# Substitutions in a minibinder against a DUF3158 family protein

The target, a DUF3158 family protein from Gammaproteobacteria (possibly one domain of it): MQQTAFQALQHSASLKGLLKPFKGNRELAQLAEQCEALEQGLLELAQGLLAQVRRPPFTLLPTRLIEQRTSAHTTFLRWQHIATRRMGVGVWAEMLRQDKTPEYLLQDLYEMELQRITLNMQISLIHSI

The starting design, an 83-residue minibinder: DDDDDDFAIAVIALILVIIEILTEIIQNFSEESFDPDDMKKFFDRLTKGVTSSSSEVQSVAKAAKDPFNFFLDELKEFRKIIP

Predicted complex (target, then binder):
Amino acid sequence: MQQTAFQALQHSASLKGLLKPFKGNRELAQLAEQCEALEQGLLELAQGLLAQVRRPPFTLLPTRLIEQRTSAHTTFLRWQHIATRRMGVGVWAEMLRQDKTPEYLLQDLYEMELQRITLNMQISLIHSI
Amino acid sequence: DDDDDDFAIAVIALILVIIEILTEIIQNFSEESFDPDDMKKFFDRLTKGVTSSSSEVQSVAKAAKDPFNFFLDELKEFRKIIP
């Protein structure tokens, strides 16, 4: 069974244990360590998604996934059209409408977009802690 | 300073709950039992429940509302594209 970045993200982002009642400064420090480890894990998942798009067959697409640094010094993933340098979800949606996009990639592209959206929000939220 | 620790714990707990909600939305996206509009309703009820908490916790809940709604809007638009 191939583990997707989405499934790995769910596993690393399961926080039910962290929602237990908190006691004292030692428990706050432990919670802070877990949040830092979670943020690092999310950043690693983002690098994994970037690496996936850099490999065949995704290298045949007219778009690429890029890492953009925010003013808050965190990571934000965006689609960029290679030739025009336009960015955003519109670039991704236009790619899906092209006759050249192989139908066997569509499911993977849908899962990647869901992963991009989720990672951006999870990284943004955990970084704000 | 002990009050600062209680505030920090409350903020961290709220952010972690929001992240868990986002994770469950993604986990159940392909299942028909979860609807992005229903998850927006969940978030709205959560933030209303927080209004009885400290002003600092309420401030964090307000700050998370725009990113959370942005995420749900992106997911809603994404759902229109997939079959």

The site was a mostly helical surface of the target, with hydrophobic side chains such as L31, L38, W92, M121 and L125 alongside polar and charged ones such as E111, R116 and Q122. All structures and binding outcomes here were computer predictions, not measurements.

Each mutant was built on and compared with the best design so far, called the template. The first template was the starting design, which the model could not place reliably on the target.

## D5->N, I12->T and E74->F

The bottom line on D5->N, I12->T and E74->F was poorer predicted binding. The mutant removed negative charges from the binder's opening loop and helix 3, and made helix 1 more polar. Neither it nor the template had a trustworthy pose, so contacts could not explain the difference. The template stayed.

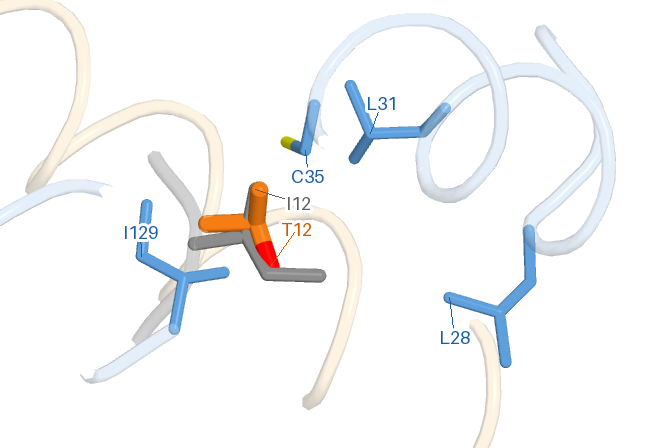
Binder I12->T with target L28, L31, C35 and I129; in the close-ups, the old side chain is gray, the new one orange and the target's residues blue. These views use one predicted model apiece and draw its polar contacts as dashes; only those that persist from model to model count as bonds in the text.

## I9->M and F78->M

Relative to the template, I9->M and F78->M made a poorer predicted binder. Flexible methionines replaced a branched side chain in helix 1 and an aromatic ring in helix 3. The binding position remained uncertain, and both were dropped.

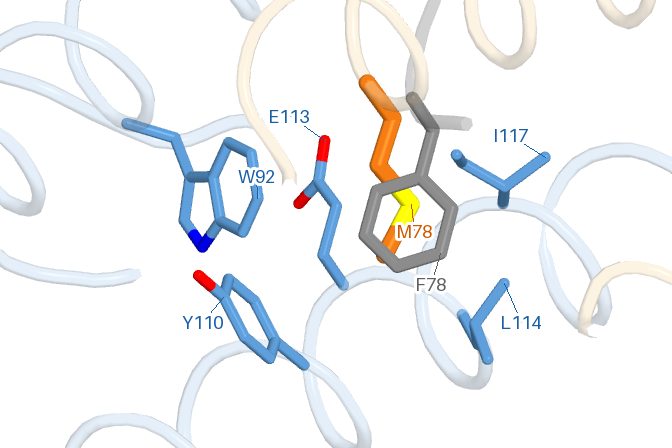
Binder F78->M with target W92, Y110, E113, L114 and I117.

## L16->Q, E20->V and F78->L

Together, L16->Q, E20->V and F78->L were expected to lower affinity. Helix 1 traded a hydrophobic residue for a polar one and an acid for a hydrophobic one, while helix 3 again lost its ring at 78. There were no dependable contacts to interpret, and nothing was kept.

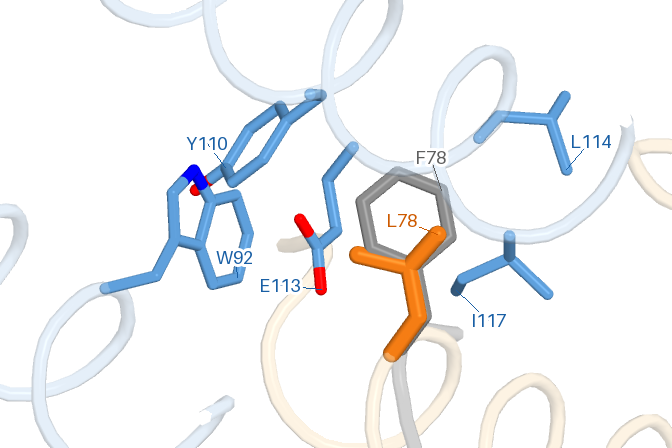
Binder F78->L with target W92, Y110, E113, L114 and I117.

## L16->F and F78->M

Following L16->F and F78->M, the binder was predicted to bind more weakly. In effect, the pair moved an aromatic ring from helix 3 to helix 1. It did not settle the pose and was discarded.

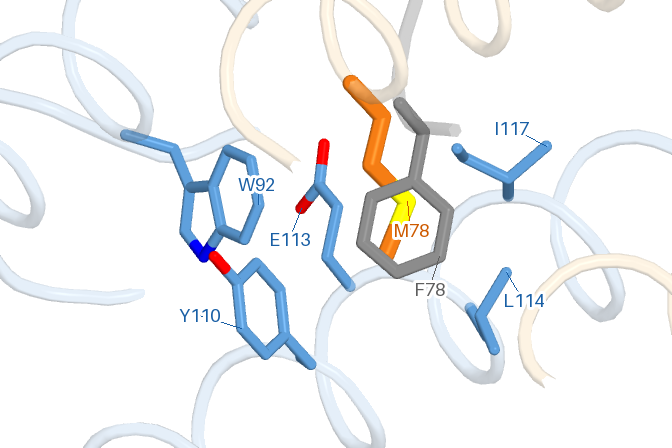
Binder F78->M with target W92, Y110, E113, L114 and I117.

## L16->F and P67->Y

For L16->F with P67->Y, the verdict was poorer predicted binding. Rings were added to helices 1 and 3, but the extra hydrophobic bulk brought no reliable placement. The starting design remained the template.

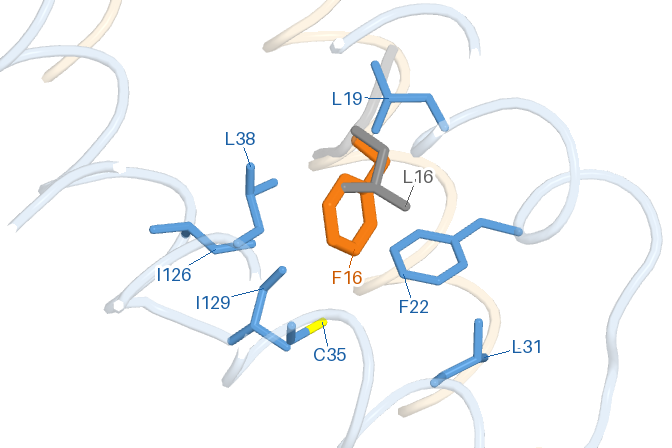
Binder L16->F with target L19, F22, L31, C35, L38, I126 and I129.

## L22->I and S30->K

Compared with the template, L22->I and S30->K gave a far better predicted binder, and a well-defined pose appeared. Both substitutions lay in helix 1. Binder I22 packed against target M121 and Q122, while binder K30 formed a salt bridge with target E111 and rested on L114.

Lysine plausibly suited this spot because its long hydrocarbon stem can cover a leucine while its charged tip reaches an acid, which serine cannot do. Isoleucine, branched closer to the backbone than leucine, may also have fitted more snugly. Their shares could not be separated, and both entered the template.

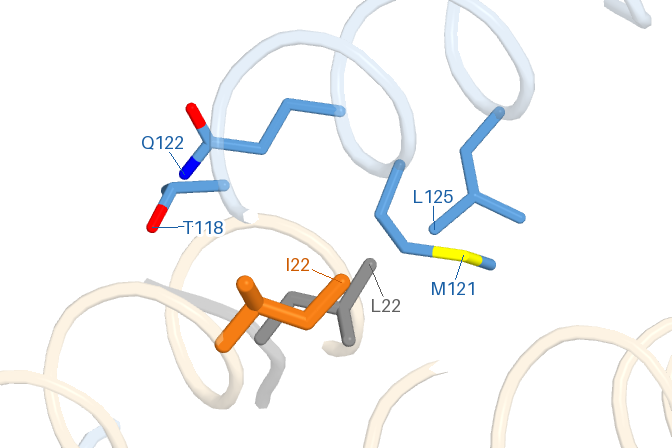
Binder L22->I with target T118, M121, Q122 and L125.

## I12->T and V60->L

The pair I12->T and V60->L was expected to reduce affinity. In helix 1, I12 had packed against target L31 and I129, and the smaller, more polar threonine kept only L31. Position 60, in helix 3, made no lasting target contact either way. Lost hydrophobic packing was the likelier cause, though an effect of L60 on the binder's fold remained possible. Neither was kept.

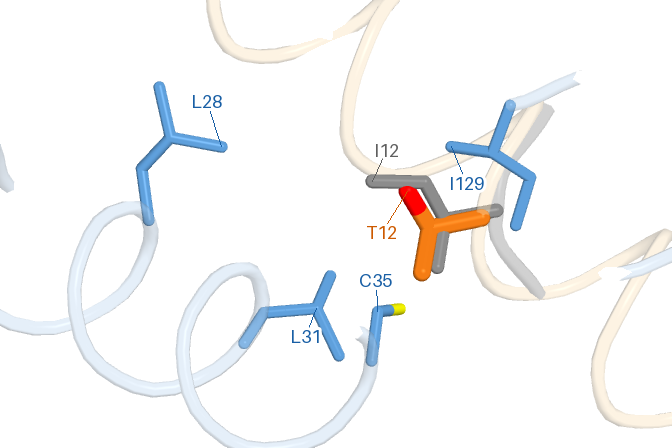
Binder I12->T with target L28, L31, C35 and I129.

## I22->F, I26->Y and P67->L

With I22->F, I26->Y and P67->L, the binder was predicted to bind much more weakly, and the model could no longer place it. In the template, binder I22 had lain against target M121 and Q122, I26 against L114 and T118, and P67 against M121. Two large rings on successive turns of helix 1 may have overcrowded that face, although no single substitution could be blamed. The template was unchanged.

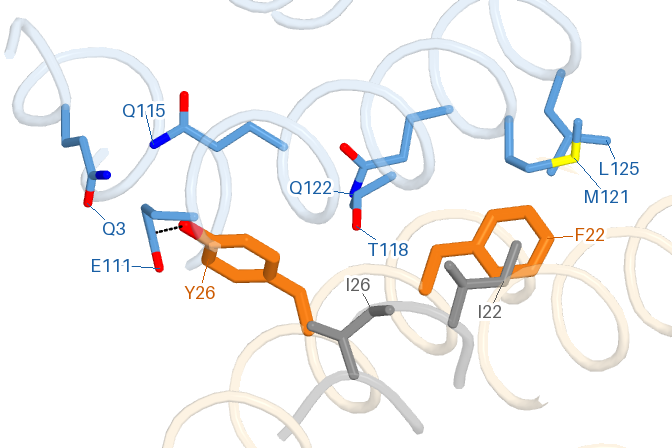
Binder I26->Y and I22->F with target residues including Q115, T118, M121, Q122 and L125.

## I9->E, I26->V and P83->N

The net result of I9->E, I26->V and P83->N was improved predicted binding. Early in helix 1, binder I9 had packed on target F22 and L31. The glutamate instead lay against target L28 and hydrogen-bonded to its backbone, a polar contact that an isoleucine side chain cannot make.

The other two gave up contact. Binder V26 only grazed target L114 and T118, and the C-terminal N83 lost the proline's packing on Y110. Elsewhere, binder I19 picked up target L38, binder F42 reached target L9, and binder F68 met target M121. The gain may therefore have reflected better overall seating. All three were carried forward.

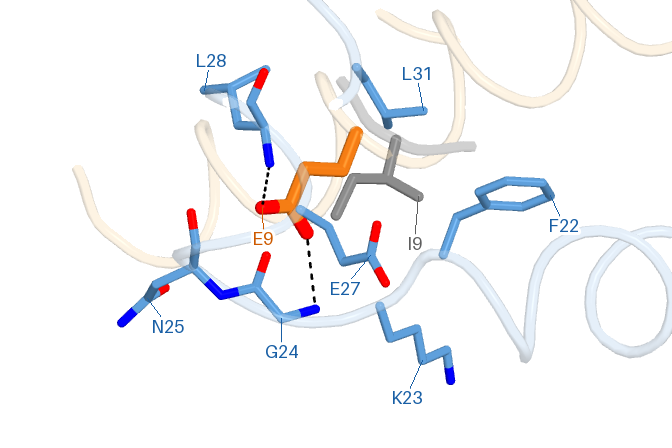
Binder I9->E with target residues including F22, K23, E27, L28 and L31.

## L16->E and T51->I

Against the template, L16->E and T51->I made a far poorer predicted binder, with no reliable pose. Binder L16, in helix 1, had packed on target L31 and C35, whereas T51 sat in a loop without steady target contact. Burying a charge against those nonpolar side chains would be costly, which made E16 the main suspect. The pair was rejected.

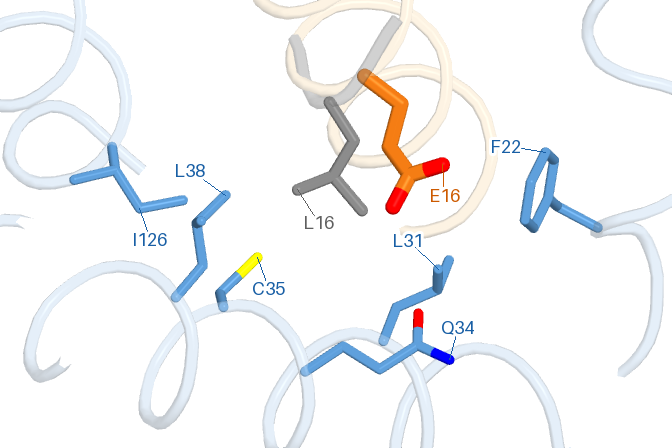
Binder L16->E, laid onto the earlier design's pose, with target F22, L31, Q34, C35, L38 and I126.

## I12->V, E24->R and I81->V

The combination of I12->V, E24->R and I81->V was expected to lower affinity sharply. Binder V12 touched target F22 and C35 in place of L31 and I129. Also in helix 1, the charge reversal at 24 removed a faint contact with target A5. In helix 3, V81 still packed on target W92 and A93 but lacked the backbone hydrogen bond that I81 made with R97.

Binder E9 also lost its packing on target L28, and binder I19 its backbone hydrogen bond to Q122. New contacts from binder A8 and V26 apparently did not compensate. As with threonine, a shorter residue at 12 no longer reached target I129, which may have contributed. None was kept.

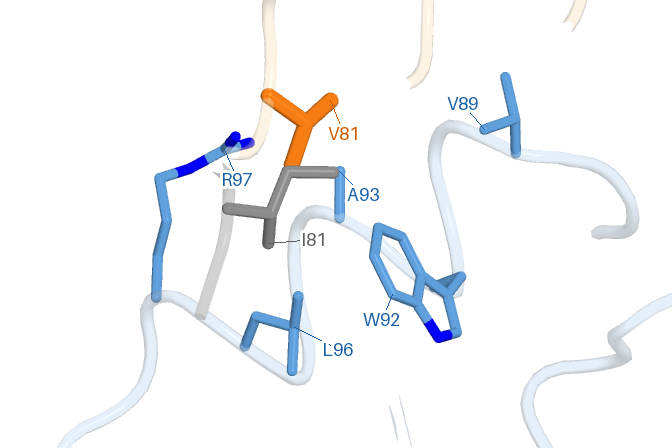
Binder I81->V with target V89, W92, A93, L96 and R97.

## T23->S and P67->L

After T23->S and P67->L, the binder was predicted to bind more strongly. In helix 1, serine preserved the threonine's hydrogen bond to target Q122. In helix 3, P67 had touched only target M121, while leucine extended to S124 and L125 as well. Binder F42 lost contact with target F6.

Leucine's longer reach over a largely nonpolar patch was the most visible explanation, although S23 may have helped. P67->L had also been in the mutant carrying I22->F and I26->Y, so that loss now looked more likely to have come from the rings. Both substitutions joined the template.

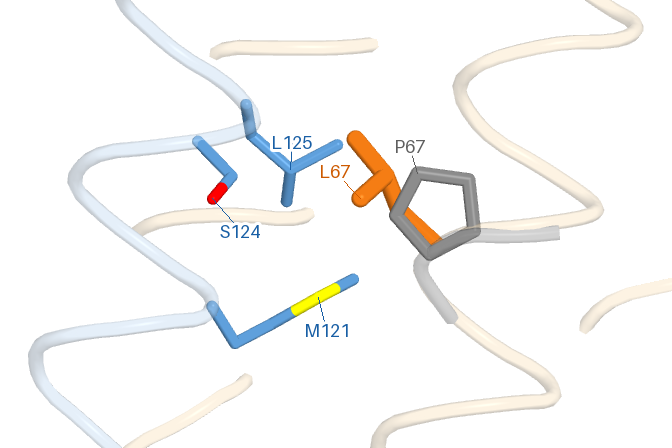
Binder P67->L with target M121, S124 and L125, the old binder laid onto the new pose.

## I18->T and I19->L

I18->T with I19->L came out as poorer predicted binding. In the middle of helix 1, binder I19 had packed on target L38, Q122, L125 and I126, with a backbone hydrogen bond to Q122. Leucine kept only the packing on Q122 and L125.

Binder T18 sat more firmly on target L125 than I18 had, but the pose shifted. Binder I22 lost target T118, and V26 moved from L114 to T118. Since leucine and isoleucine are the same size, shape probably mattered at 19, though T18 could also have contributed. The template stayed.

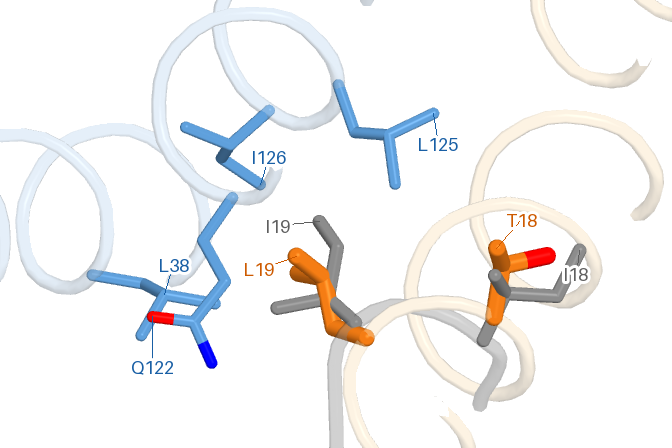
Binder I19->L and I18->T with target L38, Q122, L125 and I126, the old binder laid onto the new pose.

## S53->M and F68->M

Relative to the template, S53->M and F68->M made a roughly equivalent predicted binder. Loop position 53 made no lasting target contact in either form. In helix 3, methionine packed on target M121 as phenylalanine had, suggesting that this contact did not need a ring. Along helix 1, binder F7 and A10 gained contacts while E9 and I15 lost some. With no clear advantage, the mutant was not adopted.

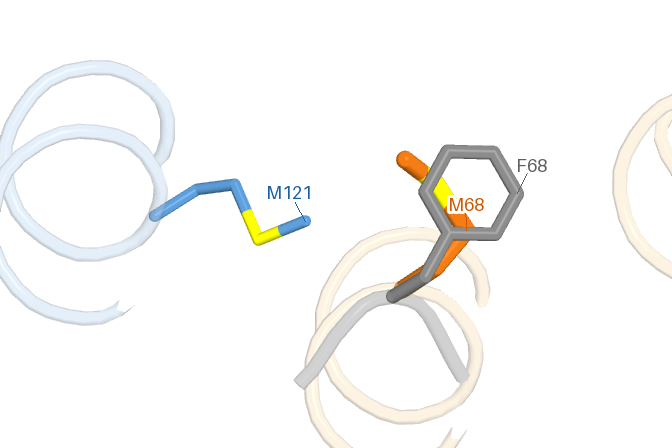
Binder F68->M with target M121, the old binder laid onto the new pose.

## A13->G and I19->Y

A13->G and I19->Y, both in helix 1, were expected to lower affinity substantially. Glycine gave up the alanine's light touch on target L31. Binder Y19 lost target I126 but reached target L15, L19 and L42, kept L38, Q122 and L125, and hydrogen-bonded to the Q122 backbone.

Despite that wider reach, the pose shifted. Binder D4, F7 and A8 moved onto target L28, while E9 left L28 and L31, and I15 left L125. The ring may have displaced the helix, and glycine may have destabilized it. Both were dropped.

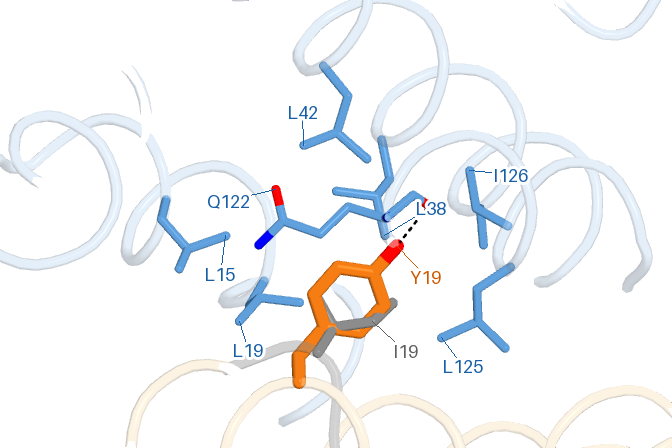
Binder I19->Y with target L15, L19, L38, L42, Q122, L125 and I126, the old binder laid onto the new pose.

## D6->L and I19->V

Following D6->L and I19->V, the binder was predicted to bind more weakly. Near the start of helix 1, D6 had brushed target K23, and leucine lost that contact along with the complementary charge. Binder V19 retained target L38, Q122, L125 and the backbone hydrogen bond, but no longer reached I126, and the pose moved.

Every replacement at 19 thus lost target I126 and came with a shifted pose. That suggested a specific fit for isoleucine, although none was tested alone. The template was retained.

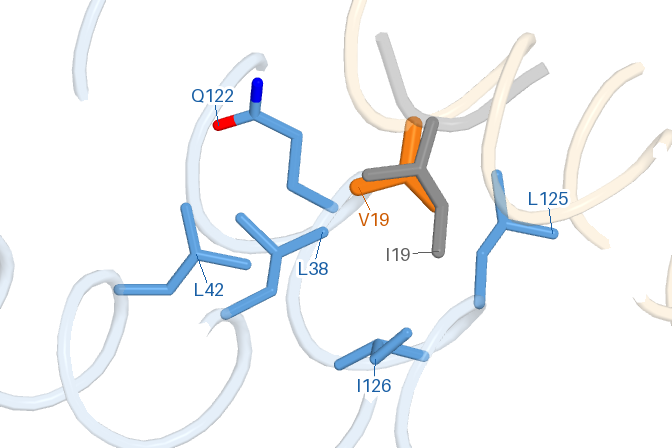
Binder I19->V with target L38, L42, Q122, L125 and I126, the old binder laid onto the new pose.

## What the predictions favored

The best design carried I9->E, L22->I, T23->S, I26->V, S30->K, P67->L and P83->N. It had a confidently modelled interface and far better predicted binding than the start.

Its sequence: DDDDDDFAEAVIALILVIIEIISEIVQNFKEESFDPDDMKKFFDRLTKGVTSSSSEVQSVAKAAKDLFNFFLDELKEFRKIIN

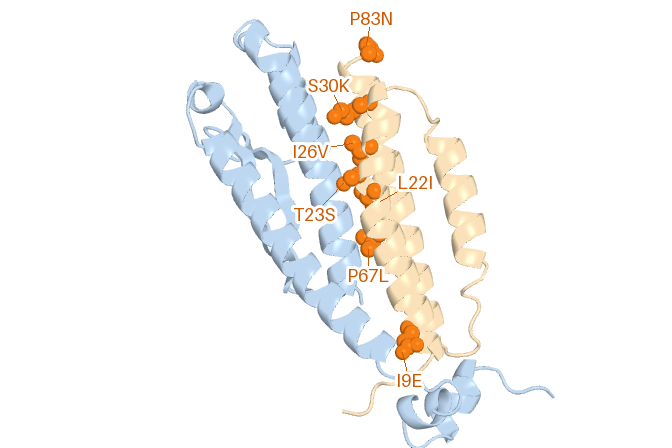
The whole final complex, with the target pale blue, the binder pale orange and the side chains that differ from the start as orange spheres.

The predictions favored a binder whose helix 1 laid medium-sized aliphatic side chains along the target. That meant I12 and L16 toward target L31 and C35, I15 on L125 and I129, I19 among L38, Q122, L125 and I126, I22 on T118 and M121, and V26 on L114. Polar residues suited particular spots, with binder E9 beside target L28, a hydroxyl at 23 for Q122, and K30 for E111.

Helix 3 supplied the rest. Binder L67, F68 and F71 gathered around target M121, with methionine tolerated at 68. Binder F71 and L75 covered target I117, and E74 paired with R116. Binder F78, I81 and I82 occupied the patch around target W92 and Y110, although replacements at 74 and 78 were tried only before a reliable pose existed.

Because substitutions always came in groups, the cautions were inferences. The predictions argued against shortening binder I12, putting a charge at 16, replacing I19, or crowding rings into 22 and 26. They favored side chains that fitted their patch without displacing helix 1 over those that simply touched more of the target.